Designing an antibody Fv against Cas2

The starting design is an antibody Fv directed at the bacterial CRISPR-associated endoribonuclease Cas2.

Starting design: VH: QVQLQESGPGLVKPSETLSLTCTVSGFLYEEDLLHWVRQAPGKGLEWLGVINLMELTQYNTPFTSRLTISVDTSKNQFSLKLSSVTAADTAVYYCARETVLYEYHWGQGTLVTVSS VL: EIVLTQSPDFQSVTPKEKVTITCRASQSVGTNLHWYQQKPDQSPKLLIKHASELLSGIPSRFSGSGSGTDFTLTINSLEAEDAATYYCQQLDDDEDTFGQGTKLEIK

Target: MGERRWYLVSYDVRDPKRWRKVYERVKGNAERVQFSVFRMYCTKTDLEQLRFDLAKLMTSEDDLLVIHLCPGCARRVVDTSTKTSWDEERKRIEIL

Predicted structure:
Amino acid sequence: MGERRWYLVSYDVRDPKRWRKVYERVKGNAERVQFSVFRMYCTKTDLEQLRFDLAKLMTSEDDLLVIHLCPGCARRVVDTSTKTSWDEERKRIEIL
Amino acid sequence: QVQLQESGPGLVKPSETLSLTCTVSGFLYEEDLLHWVRQAPGKGLEWLGVINLMELTQYNTPFTSRLTISVDTSKNQFSLKLSSVTAADTAVYYCARETVLYEYHWGQGTLVTVSS
Amino acid sequence: EIVLTQSPDFQSVTPKEKVTITCRASQSVGTNLHWYQQKPDQSPKLLIKHASELLSGIPSRFSGSGSGTDFTLTINSLEAEDAATYYCQQLDDDEDTFGQGTKLEIK
């Protein structure tokens, strides 16, 4: 079994239709923090699958940012938008 | 129920800017797409462009130099401005909301006539 | 840019007959194609999404088929209220496109 970690996933997509396709794919795997910014509690394998899926949707004008957060760093995140802390384990399919 | 209503002047002079506003009653989601479509008398539907709540836009290519679409989330409105109009821009203008299910919800349309 | 070409442009049809309208895309759109009905002085009404998914409340005499570049809207046993203009719409790329329309009249 792969070890689960918090990842922050952020995208900058320059077309509104493509933005929605990326949004729908990310929302199915992650929890929204704010516009175009998500958190994902998952294995590296799950994250790489998401990155592969997004690469098929995104173009060279779009950007994807993924940040791996260690547990101590995740606990220090200031987040006013979600009702749960970043220091708890979450099912990878939990959606807000 | 979500309802869309177009508003603006029905008569615009050539070379001036056509300006329309669509008011949405009901909640707009971040994943919604907000479209403008027009139909010249006796002609087919012509897609003009789209905006979302993050103000990302895409325009139909022939219109990119003349068309601006904007959104005001505080008023639940989005707007169209088409500059340098001619008689060819006379049409019924529709606003529409496309949901996450890829379904359009249409306004009733408003006729804009470009005439001296 | 993706161009949608509908056929025919106009058709006069006897009630209760089967009507077939085609839409051809200049490049593949997968199943990202919708069909609309528009009656005079009304907004367009979505009939079929994603080539073949009939919307709730739309009579079962309407059906759609196709994928890629060739699509068909079928009306089995045409009724008088089906007199309208029908449009296909693609949603595959960054820009939306409508076909030029097919006007159906009842004899």

The three heavy-chain CDR loops and light-chain CDR3 gather around a target helix carrying P16, K17, W19, R20 and Y23. Hydrophobic antibody side chains lie against P16, W19 and nearby F35, while acidic ones pair with K17, R18, R20 and R32. Numbering is sequential along each chain, and residues without a chain label belong to the target. All structures and binding outcomes here are computed predictions, not measurements.

1. Heavy-chain M54 rests against W19 and F35. What does M to I at position 54 do? Result: The modelled interface is about as good as before, so the parent sequence, the best design so far, stays. Isoleucine reaches both rings, suggesting that another aliphatic side chain can do methionine's job.

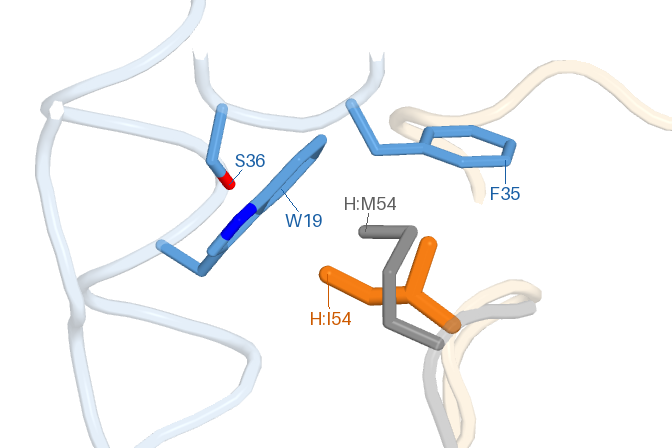
Heavy-chain M to I at position 54 beside W19, F35 and S36, with the old side chain gray, the new one orange and target residues blue. Only one of the repeated predictions is pictured each time, with dashes for its possible hydrogen bonds; the description keeps to bonds found in a majority of the models.

2. Light-chain D96 forms a salt bridge with K17. What follows from D to F at position 96? Result: The predicted effect is strongly negative, and the substitution is dropped. No reliable binding pose emerges, probably because a bulky, uncharged ring cannot replace the lysine's charge partner.

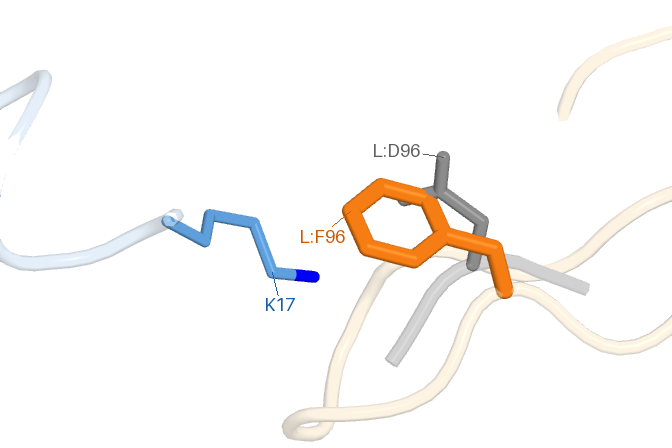
Light-chain D to F at position 96, beside K17.

3. Heavy-chain N52 touches P16. How does N to V at position 52 fare? Result: Predicted binding is essentially unchanged, and the parent sequence stands. Valine touches both P16 and W19, but heavy-chain E98 and Y102 stop packing against R20, which may offset the gain.

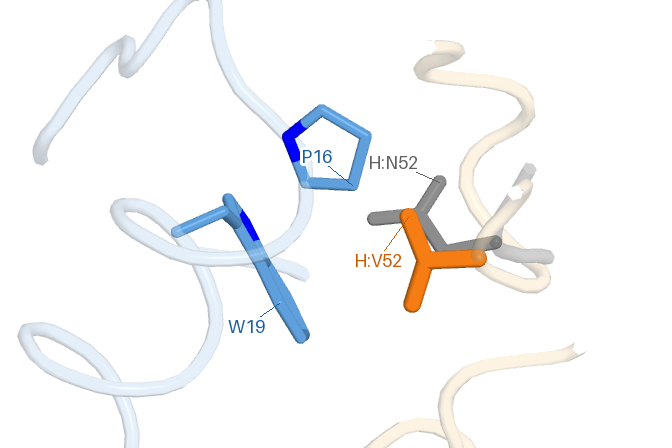
Heavy-chain N to V at position 52, beside P16 and W19.

4. Heavy-chain L33 nestles among P16, K17 and R20. What happens with L to E at position 33? Result: The modelled interface deteriorates sharply, so leucine stays. The variant has no dependable pose. Despite the positive charges nearby, this spot probably needs nonpolar contact with the proline and the carbon stems of the basic side chains.

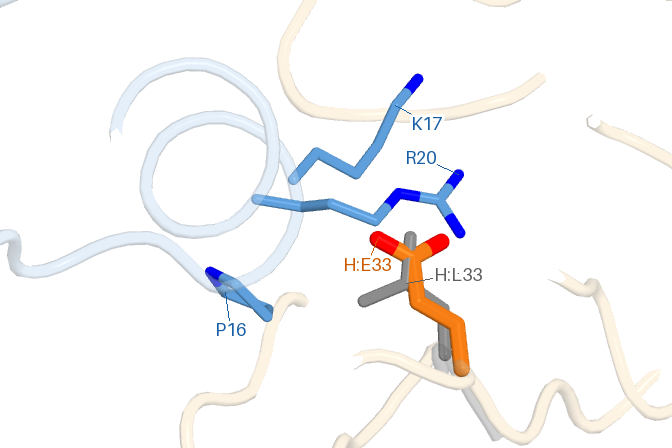
Heavy-chain L to E at position 33, overlaid on the parent's pose beside P16, K17 and R20.

5. Light-chain D94 pairs with R18 but also lies against the like-charged D15. Does D to I at position 94 matter? Result: The predicted effect is neutral, and the substitution is not kept. Isoleucine still touches D15. Relief from repulsion may be cancelled by losing the salt bridge and some heavy-chain contacts.

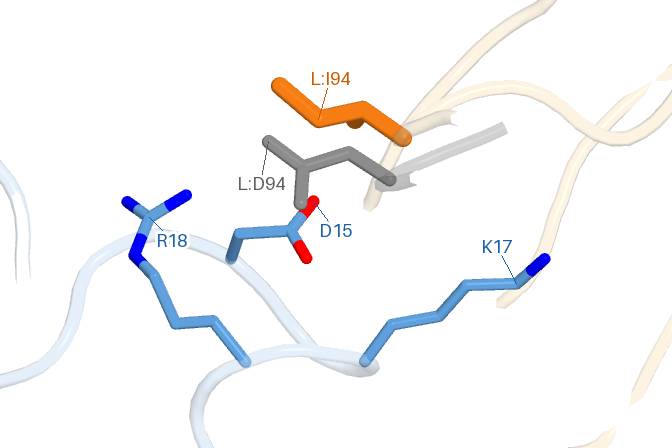
Light-chain D to I at position 94, beside D15, K17 and R18.

6. Heavy-chain Y102 leans on R20 and hydrogen-bonds to E24. What comes of Y to F at position 102? Result: The modelled interface holds steady, and tyrosine stays. Phenylalanine keeps the R20 contact without the hydrogen bond, so the hydroxyl appears to contribute little.

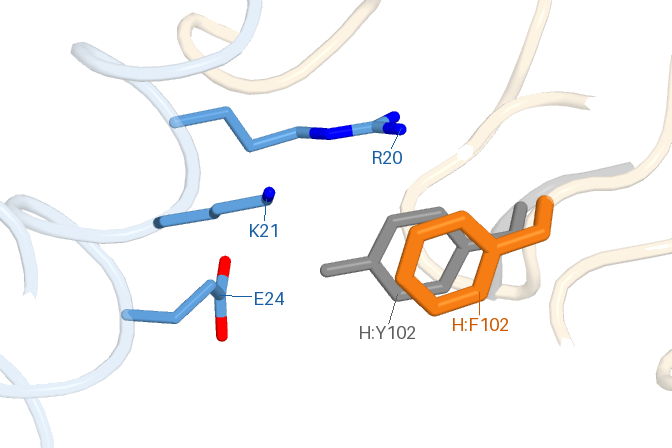
Heavy-chain Y to F at position 102, beside R20, K21 and E24.

7. Light-chain L91 makes a backbone hydrogen bond with K17. What does L to I at position 91 bring? Result: It is predicted to improve binding and enters the parent sequence. The bond persists and heavy-chain V100 now meets R20, while some other contacts with K17, R20 and K21 fade. These shifts do not clearly explain the gain.

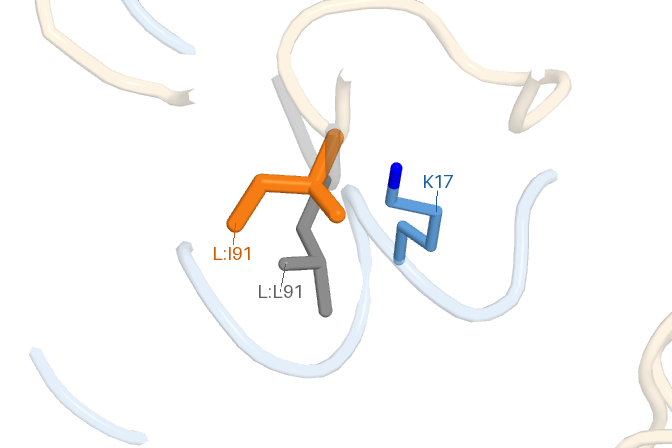
Light-chain L to I at position 91, beside K17.

8. Heavy-chain E30 touches W19 and F35 and pairs with R32, heavy-chain E31 contacts R20 and Y23, and heavy-chain Y102 now grazes R20. What if E to D at positions 30 and 31 accompanies Y to R at position 102? Result: The predicted effect is negative, and none is kept. The R32 salt bridge survives, but position 31 loses its packing against R20, the new arginine sits near that same positive residue, and light-chain D94 parts from R18. Repulsion and shorter reach may both contribute.

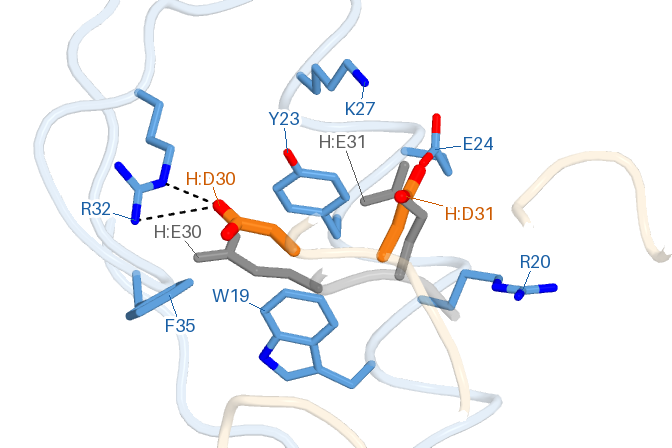
Heavy-chain E to D at positions 30 and 31, with W19, R20, Y23, R32 and F35 among the residues drawn.

9. Heavy-chain L33 contacts P16 and R20, heavy-chain L56 covers R14, P16 and W19, and heavy-chain Y102 skims R20. How do L to V at position 33, L to G at position 56 and Y to R at position 102 fare together? Result: They are predicted to impair binding severely and are discarded. The antibody cannot be placed with confidence. Trimming both leucines plausibly strips the hydrophobic cover from P16, though no single substitution can be blamed.

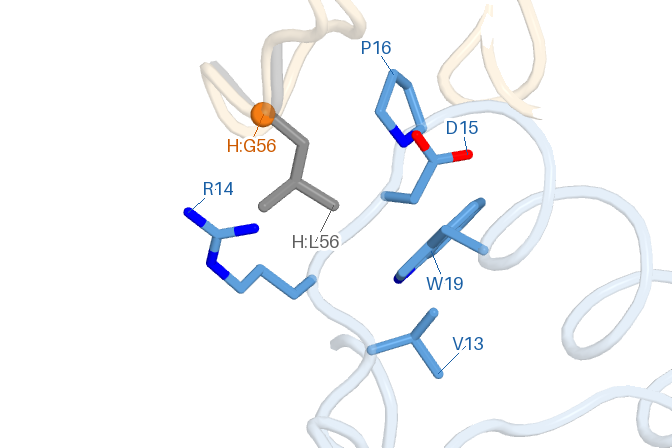
Heavy-chain L to G at position 56, overlaid on the parent's pose near R14, P16 and W19.

10. Heavy-chain E98 holds R20 through a salt bridge and a backbone hydrogen bond. What is the effect of E to D at position 98? Result: The modelled interface improves, giving a new parent sequence. Both interactions remain, while heavy-chain L33 regains K17 and light-chain D92 regains its backbone bond with K21. The shorter acid may let neighbouring loops settle better against the helix.

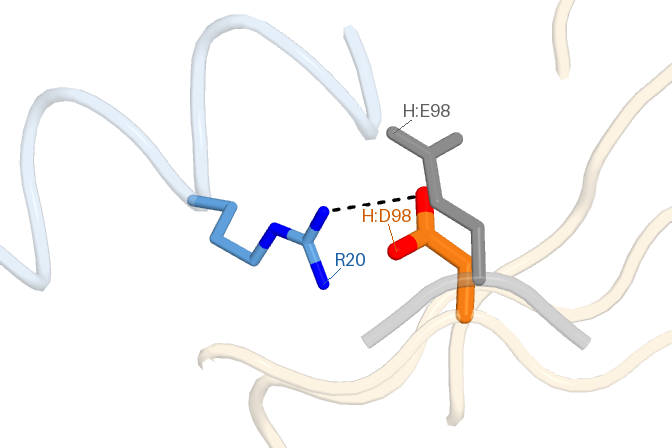
Heavy-chain E to D at position 98, beside R20.

11. Heavy-chain E30 lies along W19, Y23 and F35 and pairs with R32, while heavy-chain Y102 brushes R20 and E24. What about E to D at position 30 with Y to T at position 102? Result: The modelled interface deteriorates, and the parent sequence stands. Aspartate loses the salt bridge and only grazes W19, and threonine makes no lasting contact. Glutamate's reach probably matters, although position 102 also changes both here and in trial 8.

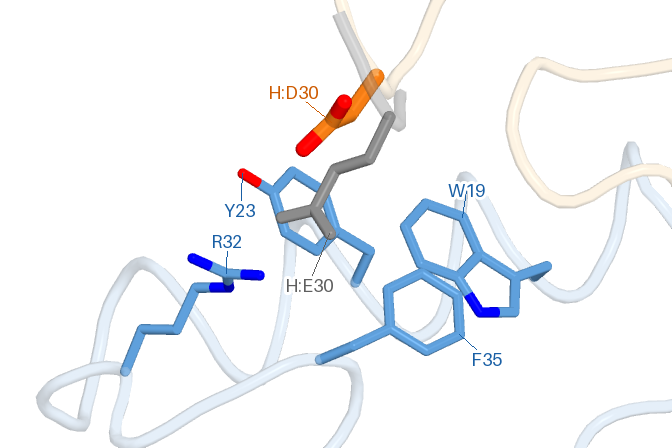
Heavy-chain E to D at position 30, beside W19, Y23, R32 and F35.

12. In the current parent sequence, heavy-chain L33 touches P16, K17 and R20. How does L to E at position 33 behave in this setting? Result: The predicted effect is again strongly negative, and leucine remains. No trustworthy pose appears, reinforcing the inference that a carboxylate cannot replace this nonpolar packing.

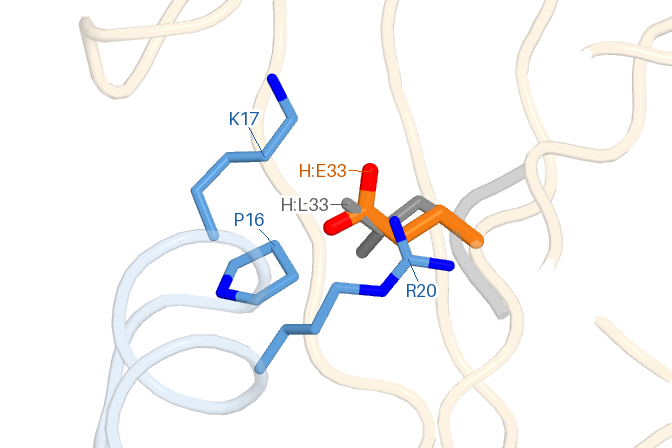
Heavy-chain L to E at position 33, beside P16, K17 and R20.

13. Heavy-chain T57 hardly reaches P16, and light-chain D94 sits against D15 while pairing with R18. What follows from T to M at position 57 with D to H at position 94? Result: The pair is predicted to improve binding and is carried forward. Methionine stays peripheral, histidine lightly touches D15 and K17, and heavy-chain E30 gains packing against R32. Removing the acid beside D15 may help, although that alone was not enough in trial 5.

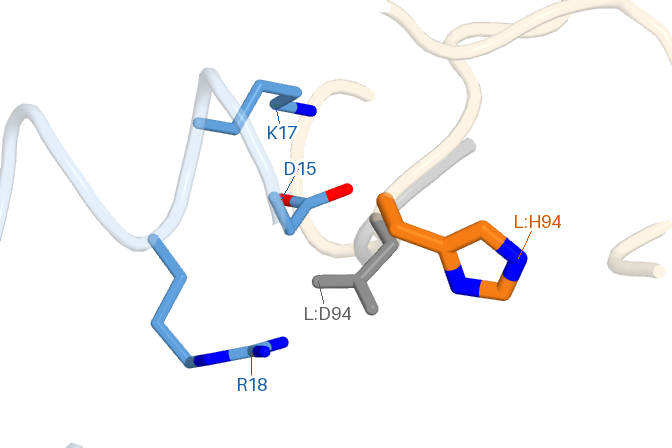
Light-chain D to H at position 94, beside D15, K17 and R18.

14. Heavy-chain E31 contacts R20 and Y23, heavy-chain M54 meets W19 and F35, and heavy-chain V100 just reaches R20 and E24. What do E to D at position 31, M to L at position 54 and V to A at position 100 do together? Result: The predicted effect is positive, and all three join the parent sequence. Each keeps its predecessor's contacts, and light-chain E95 gains a backbone hydrogen bond with K17. A subtly better fit is plausible, but the credit cannot be divided.

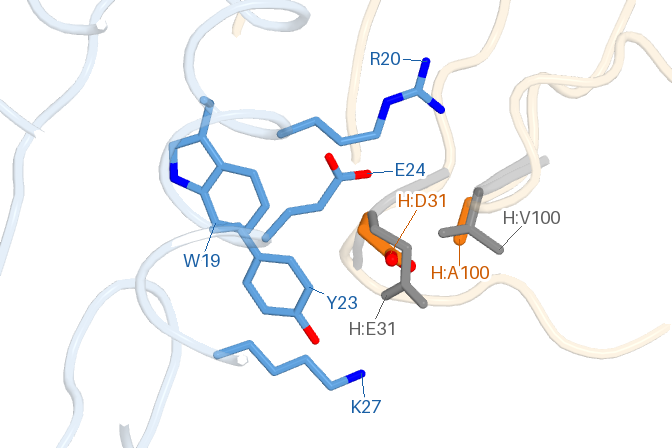
Heavy-chain E to D at position 31 and V to A at position 100, near R20, Y23 and E24.

15. Heavy-chain M57 makes only glancing contact with P16. What does the reversal, M to T at position 57, show? Result: Predicted binding barely moves, and methionine stays. Threonine is equally peripheral, suggesting that the gain in trial 13 comes mainly from light-chain position 94.

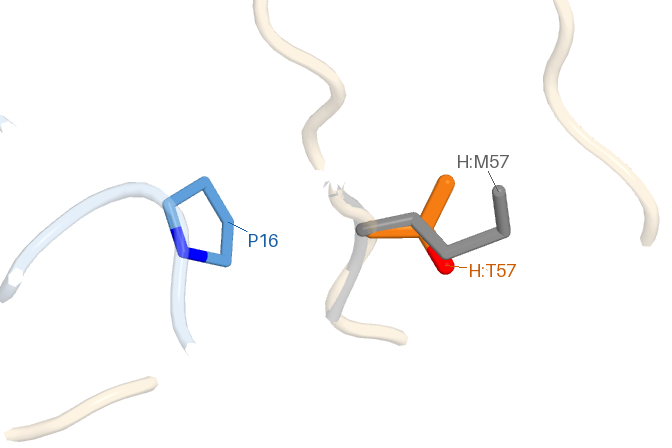
Heavy-chain M to T at position 57, beside P16.

16. Heavy-chain M57 grazes P16, and light-chain H94 skims D15 and K17. What if M to T at position 57 comes with H to S at position 94? Result: The predicted effect is neutral, leaving the parent sequence in place. The light contacts persist, so histidine itself seems unnecessary. Since serine matches it and isoleucine gave no gain earlier, position 94 may prefer a polar residue without negative charge.

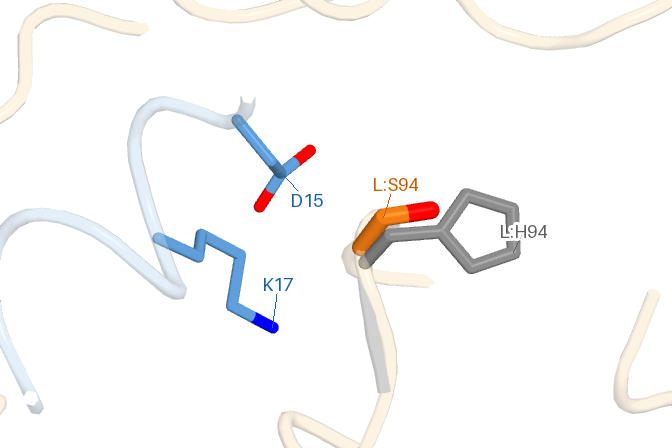
Light-chain H to S at position 94, beside D15 and K17.

17. Heavy-chain L54 rests on W19 and F35, and light-chain D96 pairs with K17. How does L to Y at position 54 fare with D to Q at position 96? Result: The modelled interface deteriorates greatly, and neither is kept. Tyrosine retains both ring contacts and hydrogen-bonds to R32, but neighbouring heavy-chain residues lose contacts with R14, P16 and F35, and glutamine scarcely reaches K17. The lost salt bridge is a likely cause, consistent with trial 2, though tyrosine's bulk may contribute.

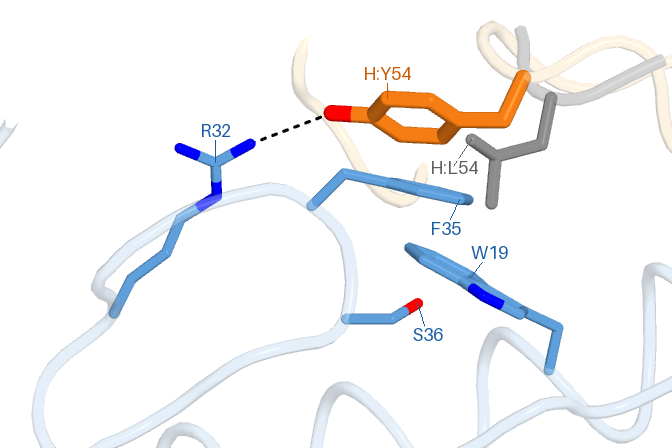
Heavy-chain L to Y at position 54, beside W19, R32, F35 and S36.

The best design is the one from trial 14, which has a confidently modelled interface and is predicted to bind far better than the start. It carries heavy-chain D31, L54, M57, D98 and A100, and light-chain I91 and H94.

Final design: VH: QVQLQESGPGLVKPSETLSLTCTVSGFLYEDDLLHWVRQAPGKGLEWLGVINLLELMQYNTPFTSRLTISVDTSKNQFSLKLSSVTAADTAVYYCARDTALYEYHWGQGTLVTVSS VL: EIVLTQSPDFQSVTPKEKVTITCRASQSVGTNLHWYQQKPDQSPKLLIKHASELLSGIPSRFSGSGSGTDFTLTINSLEAEDAATYYCQQIDDHEDTFGQGTKLEIK

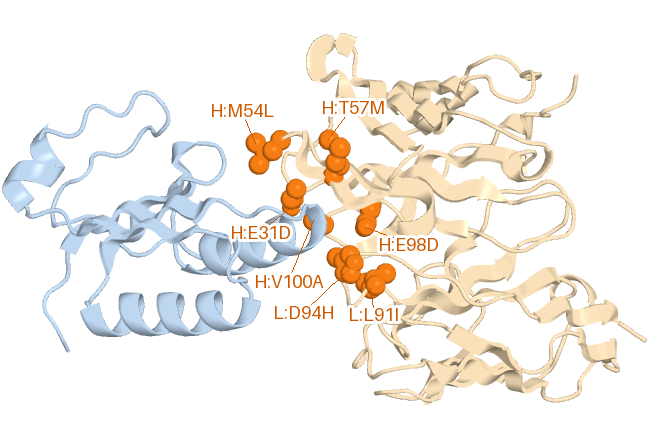
The final complex, with the target pale blue, the antibody pale orange and side chains that differ from the start as orange spheres.

Against this target, the predictions favor a hydrophobic centre bordered by well-placed acids. Heavy-chain L33 and L56 cover P16 and its neighbours, and an aliphatic residue at heavy-chain position 54 meets W19 and F35. Around them, light-chain D96 pairs with K17, the short heavy-chain D98 with R20, and the longer heavy-chain E30 with R32. Backbone hydrogen bonds involving light-chain CDR3 further secure K17.

Heavy-chain position 57 and the hydroxyl of heavy-chain Y102 appear to matter little, while light-chain position 94 seems best polar but not acidic. The predictions argue most clearly against putting an acid at heavy-chain position 33 or removing the one at light-chain position 96. On the weaker evidence of combined substitutions, they also disfavor shortening heavy-chain E30, trimming the central leucines and placing arginine beside R20.